Interviewer: The target is the bacterial protein Cysteine protease immunity 1.

Target sequence: MGIVFTNHNIDLLSVEFDEITKNCNYTFSVDGETAIFTARISIIRNIKGIKYSEELDKFIMSIMPLQPKVSKILGGVTWDCICGKEVGFPVRLIGK

Starting binder: SEEEDERIFQEKVRILEPIVDKIAKRIVKESPNATEKELDELFAKYLEEELEKRGVNQAYFGHQFERLAKTITEIFYKRFKELKGAQ

Structure prediction before any mutation:
């Protein structure tokens, strides 16, 4: 059972992509406390995606009613960073 | 847990199946003689389009991305071949 973060502020502070390993490091702030989770960019027969680490997946699931929205924002920001587009960090995921 | 992971996986497959079916029908109609390389390219392209219409992207797959991608590709090819055989 995940934790519901209805009264928390969650920001994405940075995305660090290693083009050689295809690893992504996501730095989040949860009410000012830093949390870092990882993922890897993967391609299966032309289908491009982001394979979350289990710990990242658990974190995303813990915000359950908002998980689809947060996953979409995370995906979009990740692709922008990989393509060299400027992203205005911090990116607010949950909160006022 | 492993039980909850499998339940989530099966639910995502169930949600994706009608999308895969729609894509297979489209490709049979528009590109019936596509090579396997072209099929891989078209399936990936149309999958991205369909997910975008629904307000999601491939991040929806989460830690199960590789397993889901392989599974829906297998479903696509099976469905494509079925549709071709019914022409």
């Amino acid at each position: 059972m995940g934790i519901v973060f209805t009264n928390h502020n969650i920001d994405l502070l940075s995305v660090e992509f290693d083009e050689i390993t295809k690893n992504c490091n996501y730095t989040f702030s949860v009410d000012g406390e830093t949390a870092i989770f990882t993922a890897r960019i993967s391609i299966i027969r032309n289908i491009k995606g982001i394979k979350y680490s289990e710990e990242l997946d658990k974190f995303i699931m813990s915000i359950m009613p908002l998980q689809p929205k947060v996953s979409k924002i995370l995906g979009g920001v990740t692709w922008d960073c990989i393509c060299g587009k400027e992203v205005g960090f911090p990116v607010r995921l949950i909160g006022k | 847990s492993e039980e909850e992971d499998e339940r989530i996986f099966q639910e995502k497959v169930r949600i994706l199946e009608p999308i895969v079916d729609k894509i297979a029908k489209r490709i049979v109609k528009e590109s019936p003689n596509a090579t396997e390389k072209e099929l891989d390219e078209l399936f990936a392209k149309y999958l991205e389009e369909e997910l975008e219409k629904r307000g999601v992207n491939q991040a929806y797959f989460g830690h199960q991305f590789e397993r889901l991608a392989k599974t829906i590709t297998e479903i696509f090819y099976k469905r494509f071949k079925e549709l071709k055989g019914a022409q």

All structures and binding outcomes here come from prediction, not measurement.

With the starting binder as the reference, what happens when its Ala44, in helix 2, goes to Asp?

Designer: Computed binding goes down sharply. Ala44 rests against the target's Asn46 and Ile47, and with Asp the model cannot place the binder reliably. A larger, charged group is probably hard to accommodate beside that isoleucine.

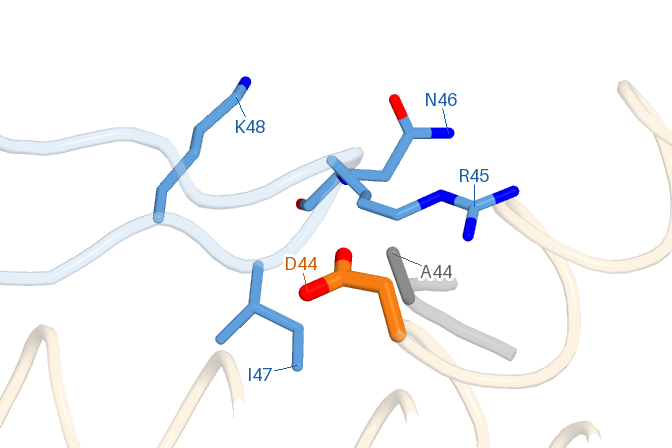
Binder Ala44 to Asp, with the old side chain gray, the new one orange, and target Arg45, Asn46, Ile47 and Lys48 blue. Throughout, dashed lines are the polar contacts of just the one model drawn; the description keeps to bonds found in a majority of the models.

Interviewer: What about Phe65 to Ser, in the binder's helix 3?

Designer: That is a large predicted loss. The ring lies across the target's Ser42, Ile44, Ile47, Lys48, Gly49 and Lys51, whereas serine reaches only Lys51. Binder Glu66 also loses its hydrogen bond to target Ser42. New contacts form elsewhere, but apparently cannot make up for the surface left uncovered.

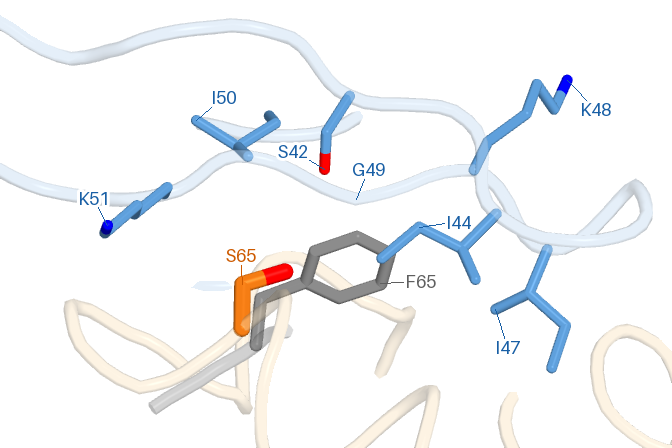
Binder Phe65 to Ser, with target Ser42, Ile44 and Ile47 through Lys51.

Interviewer: And Lys70 to Thr, further along that helix?

Designer: The prediction is about the same, so the reference stays. Lysine leans on target Ile44, while threonine only grazes it, and binder Asn57 gains a hydrogen bond to the backbone of target Lys72. The lysine's contact seems to matter little.

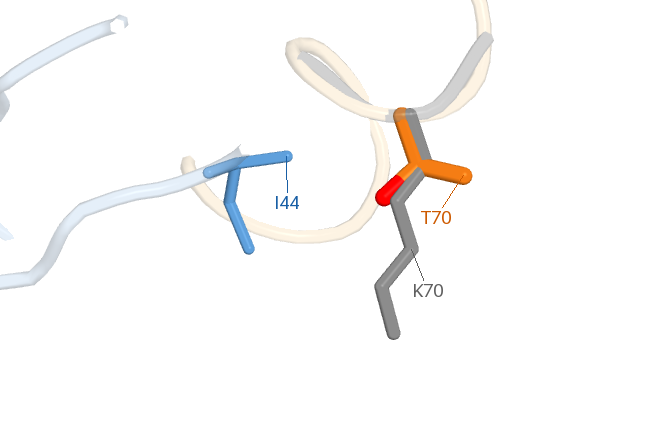
Binder Lys70 to Thr beside target Ile44.

Interviewer: How does His63 to Lys fare, in the loop before helix 3?

Designer: By the model, this variant is much more likely to bind, and it becomes the reference. Histidine touches target Tyr52 and hydrogen-bonds to Asp57. Lysine keeps both neighbours, with a backbone hydrogen bond to Asp57, and adds a salt bridge to target Glu54. A long, positive side chain plausibly suits this acidic patch. The bond from binder Asn57 to target Lys72 appears here too, but it brings no gain in the Thr70 variant, which points to the salt bridge.

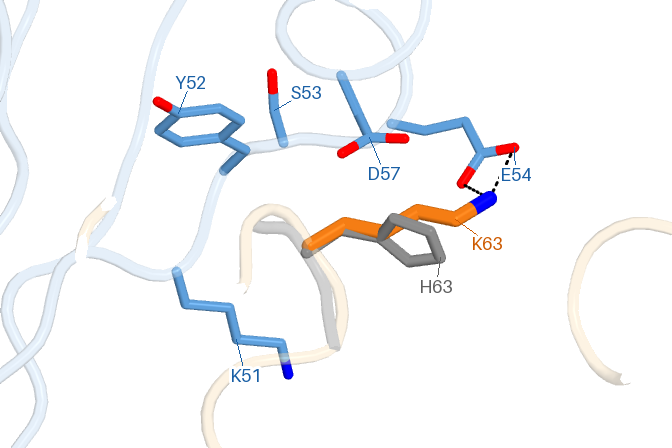
Binder His63 to Lys, with target Tyr52, Glu54 and Asp57.

Interviewer: With Lys63 in place, what does Ala69 to Val do in helix 3?

Designer: Computed binding goes down, so alanine stays. Either residue touches target Ile44 and Ile47, but with valine, binder Glu66 loses its hydrogen bond to target Ser42 and binder Lys70 comes off Ile44. The branched side chain may crowd a close fit.

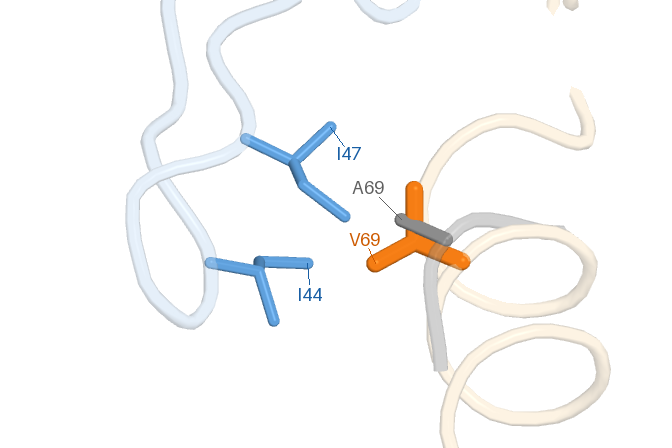
Binder Ala69 to Val, with target Ile44 and Ile47.

Interviewer: What follows from Ala59 to Lys, back in the loop?

Designer: A large predicted loss. Ala59 makes a backbone hydrogen bond to target Tyr52 and nestles against Ser71. Lysine finds no lasting partner, the binder shifts, and its Asn57 and Gln58 lose hold of target Lys72 and Lys48, respectively. There is probably too little room for a long, charged side chain.

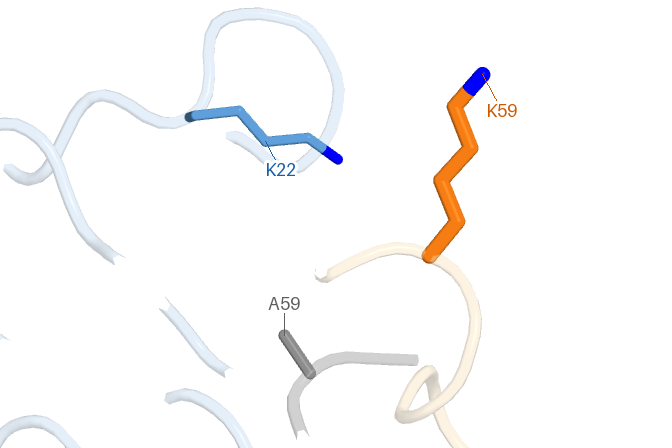
Binder Ala59 to Lys, with the old binder laid onto the new pose and target Lys22 drawn.

Interviewer: And Glu52 to Asp, in the binder's helix 2?

Designer: Computed binding holds about level, and the reference keeps glutamate. Its salt bridge to target Lys72 dwindles to a faint touch with the shorter aspartate, suggesting that this charge pair contributes little.

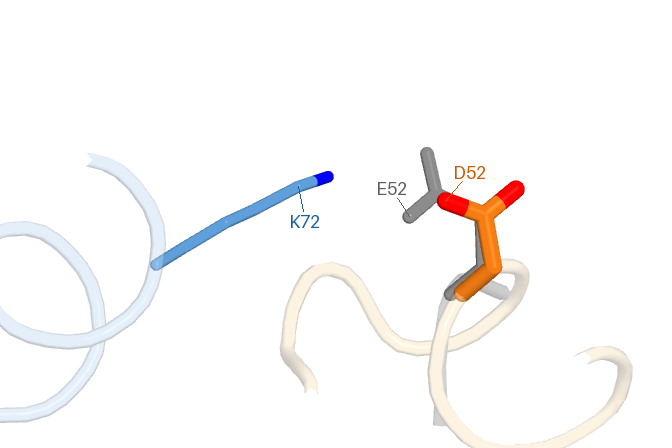
Binder Glu52 to Asp beside target Lys72.

Interviewer: What does the model make of Phe65 to His?

Designer: It rates the variant far less likely to bind. Histidine hydrogen-bonds to the backbone of target Ser42 and still meets Ile47, Gly49 and Lys51, but gives up Ile44 and Lys48. Taken with the serine result, this suggests that the site needs a broad, nonpolar ring more than an added hydrogen bond.

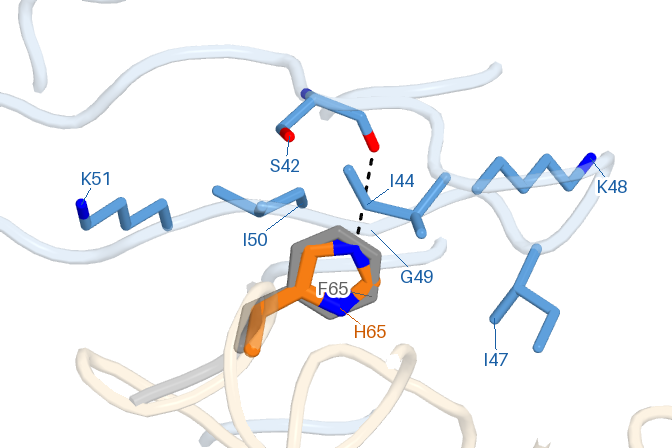
Binder Phe65 to His, with target Ser42, Ile44 and Ile47 through Lys51.

Interviewer: Next door in helix 3, how about Glu66 to Pro?

Designer: Computed binding falls steeply. Glutamate forms salt bridges with target Arg40 and Lys51, hydrogen-bonds to Ser42 and lies against Ile44. With proline, no dependable bound arrangement emerges. Proline lacks both the acidic group and a backbone amide hydrogen, so lost polar contacts, a disturbed backbone or both could be responsible.

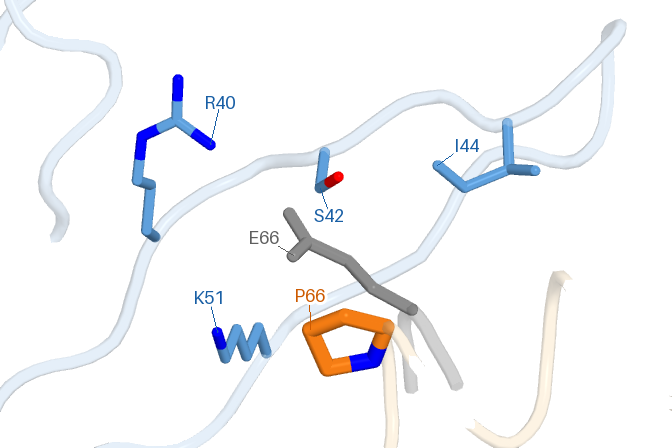
Binder Glu66 to Pro, laid onto the earlier design's pose, with target Arg40, Ser42, Ile44 and Lys51.

Interviewer: What about Ser31 to Asn, in the loop after helix 1?

Designer: There is no real predicted change, and serine stays. Neither residue keeps up any contact with the target, so exchanging these small polar groups has little to act on.

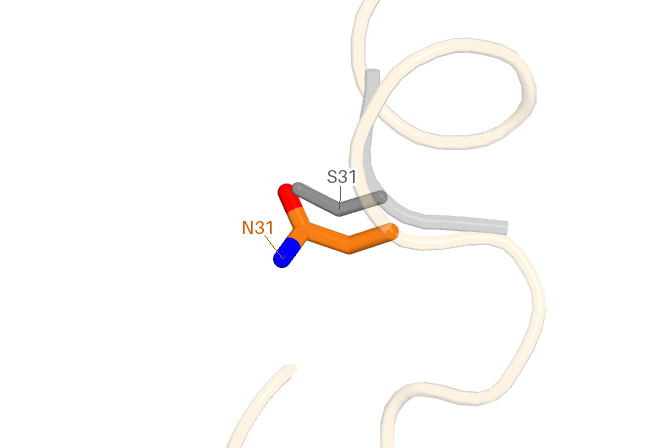
Binder Ser31 to Asn, with no target residue near enough to draw.

Interviewer: Suppose the replacement is Lys63 to Phe.

Designer: Then the model finds binding much less likely. The ring still sits against target Tyr52, Glu54 and Asp57, but the salt bridge and backbone hydrogen bond disappear. Binder Asn57 also loses its bond to target Lys72, and binder Gln58 its contact with Lys48. Bulk seems a poor substitute for positive charge here.

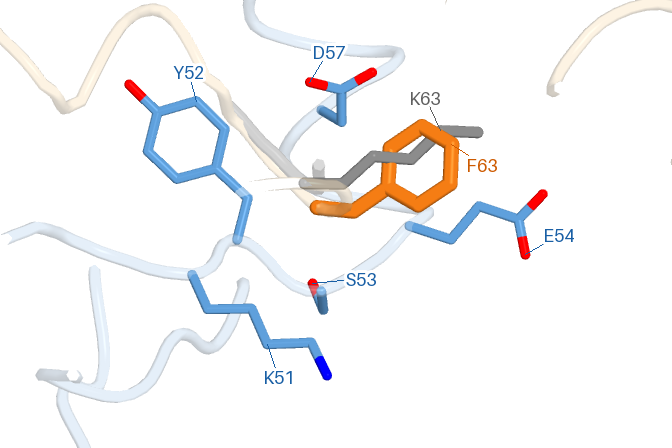
Binder Lys63 to Phe, with target Tyr52, Glu54 and Asp57.

Interviewer: How does Glu36 to Gln compare, in helix 2?

Designer: It comes out about even in the prediction and is not carried forward. Neutral glutamine gives up the salt bridge to target Arg45, and binder Ala69 slips off target Ile47. Binder Asp40 also pairs with Arg45, which may explain the tolerance.

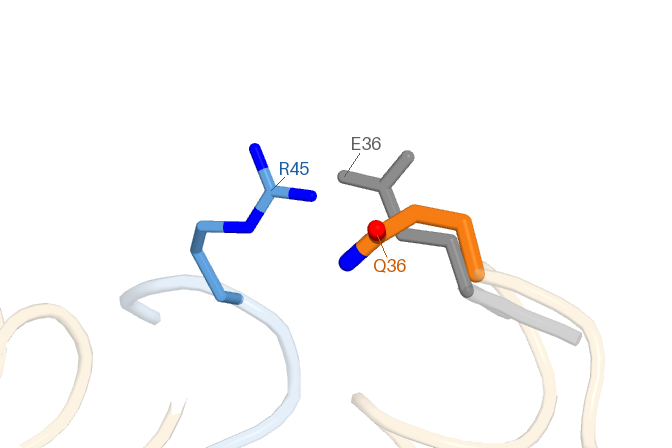
Binder Glu36 to Gln beside target Arg45.

Interviewer: And Thr73 to Val, in helix 3?

Designer: Computed binding hardly moves, so threonine remains. It just brushes target Arg45 and Ile47, while the similarly shaped but nonpolar valine settles against Arg45. That closer contact brings no evident benefit.

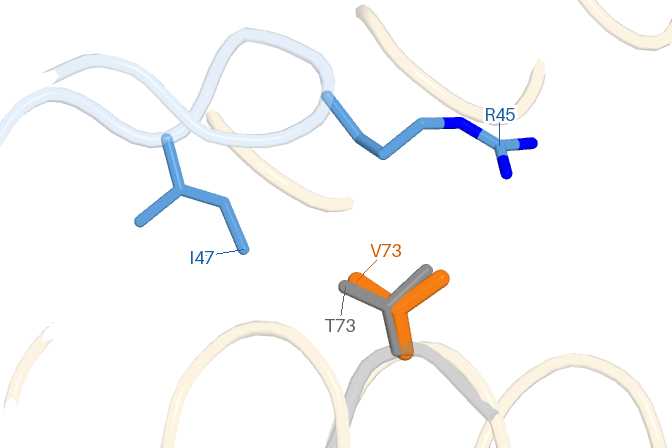
Binder Thr73 to Val, with target Arg45 and Ile47.

Interviewer: What is the outcome for Lys63 to Leu?

Designer: The predicted loss is large. Leucine touches target Glu54 and Asp57 without the salt bridge or hydrogen bond, and no longer reaches Tyr52. Histidine, phenylalanine and leucine all trail lysine, consistent with this patch favoring a full positive charge.

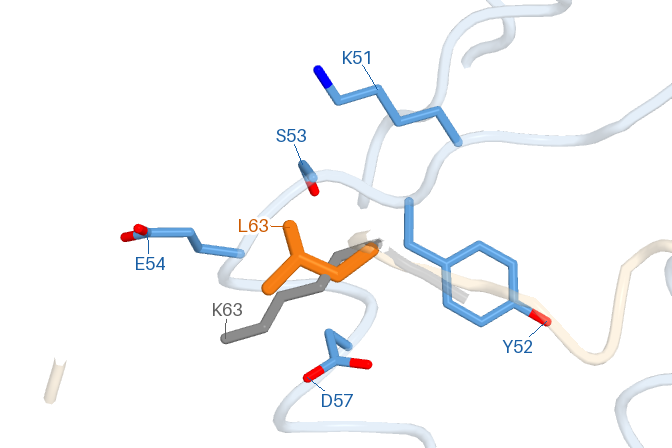
Binder Lys63 to Leu, with target Tyr52, Glu54 and Asp57.

Interviewer: What about Val56 to Met, in the loop after helix 2?

Designer: Computed binding goes up, and this variant, which retains Lys63, becomes the reference. Both residues rest on target Pro68, so the visible gains lie elsewhere. Binder Lys12 and Tyr60 now meet target Leu66, and Tyr60 hydrogen-bonds to its backbone. The flexible, unbranched methionine may let the loop settle closer.

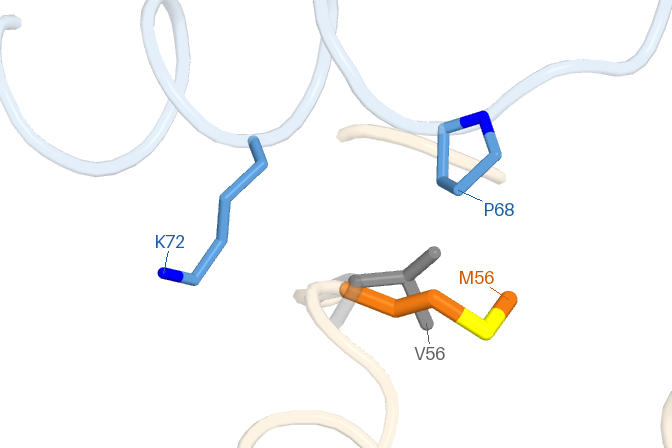
Binder Val56 to Met, with target Pro68 and Lys72.

Interviewer: In helix 1, what does Asp5 to Leu do?

Designer: It makes binding far less likely, by the model, so aspartate stays. Asp5 sits near target Glu54, another negative charge, while leucine has no stable target contact. Removing that repulsion might be expected to help, yet binder Met56 leaves target Pro68, Lys12 leaves target Leu66, and Tyr60 loses its hydrogen bond there. The local contacts do not explain these distant losses.

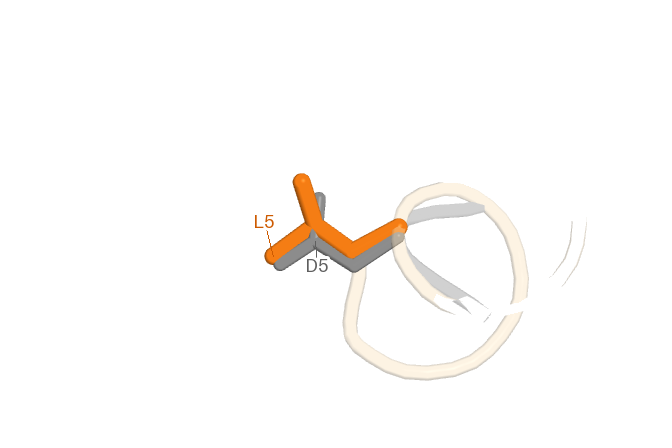
Binder Asp5 to Leu, with the old binder laid onto the new pose and no target residue near enough to draw.

Interviewer: And Glu66 to Asp?

Designer: Predicted binding is essentially unchanged, and glutamate stays. Aspartate loses the salt bridge to target Arg40 but keeps the one to Lys51, along with the Ser42 hydrogen bond and the Ile44 contact. Reaching Arg40 therefore looks optional.

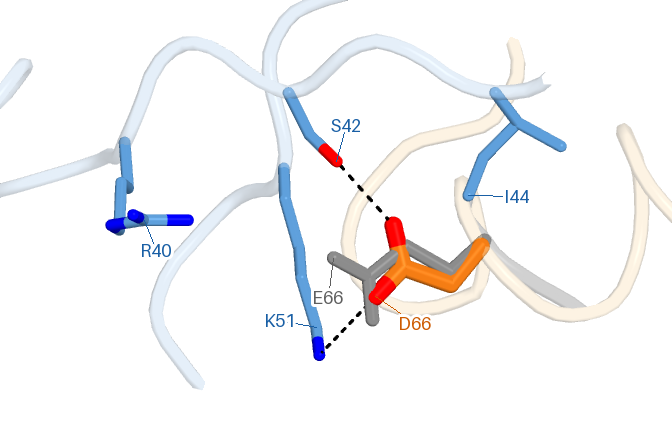
Binder Glu66 to Asp, with target Arg40, Ser42, Ile44 and Lys51.

Interviewer: Which design ranks best overall?

Designer: The one carrying His63 to Lys and Val56 to Met. The model is confident in its interface and rates it much more likely to bind than the start.

Its sequence is: SEEEDERIFQEKVRILEPIVDKIAKRIVKESPNATEKELDELFAKYLEEELEKRGMNQAYFGKQFERLAKTITEIFYKRFKELKGAQ

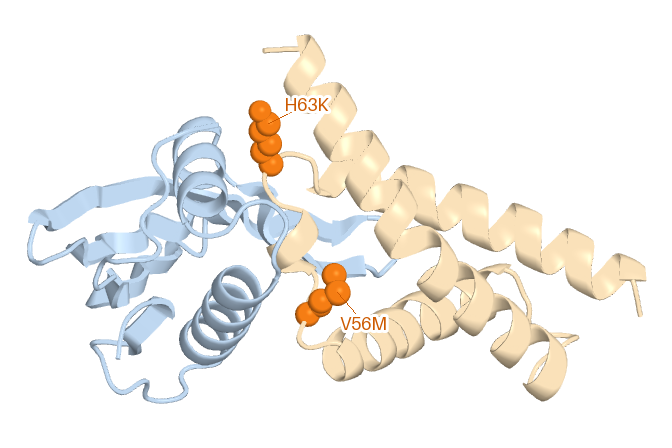
The whole final complex, with the target pale blue, the binder pale orange, and binder Met56 and Lys63 as orange spheres.

Interviewer: So what does this target want from a binder?

Designer: The predictions favor a large, nonpolar ring at binder position 65, covering the target's strands around Ile44 and Ile47, and lysine at 63, facing target Glu54 and Asp57. At 66, either acidic residue serves to engage target Ser42 and Lys51. Alanine is preferred over the replacements tried at 44, 59 and 69, where space appears tight. Methionine is favored over valine at 56, perhaps because it helps the binder meet target Leu66.

The model tolerates the individual replacements at binder positions 31, 36, 52, 70 and 73, so not every contact or salt bridge carries weight. It argues against charged bulk at 44 or 59, valine at 69, smaller polar residues at 65, nonpolar ones at 63 and proline at 66. It also disfavors leucine at 5, even though that removes an apparent charge repulsion.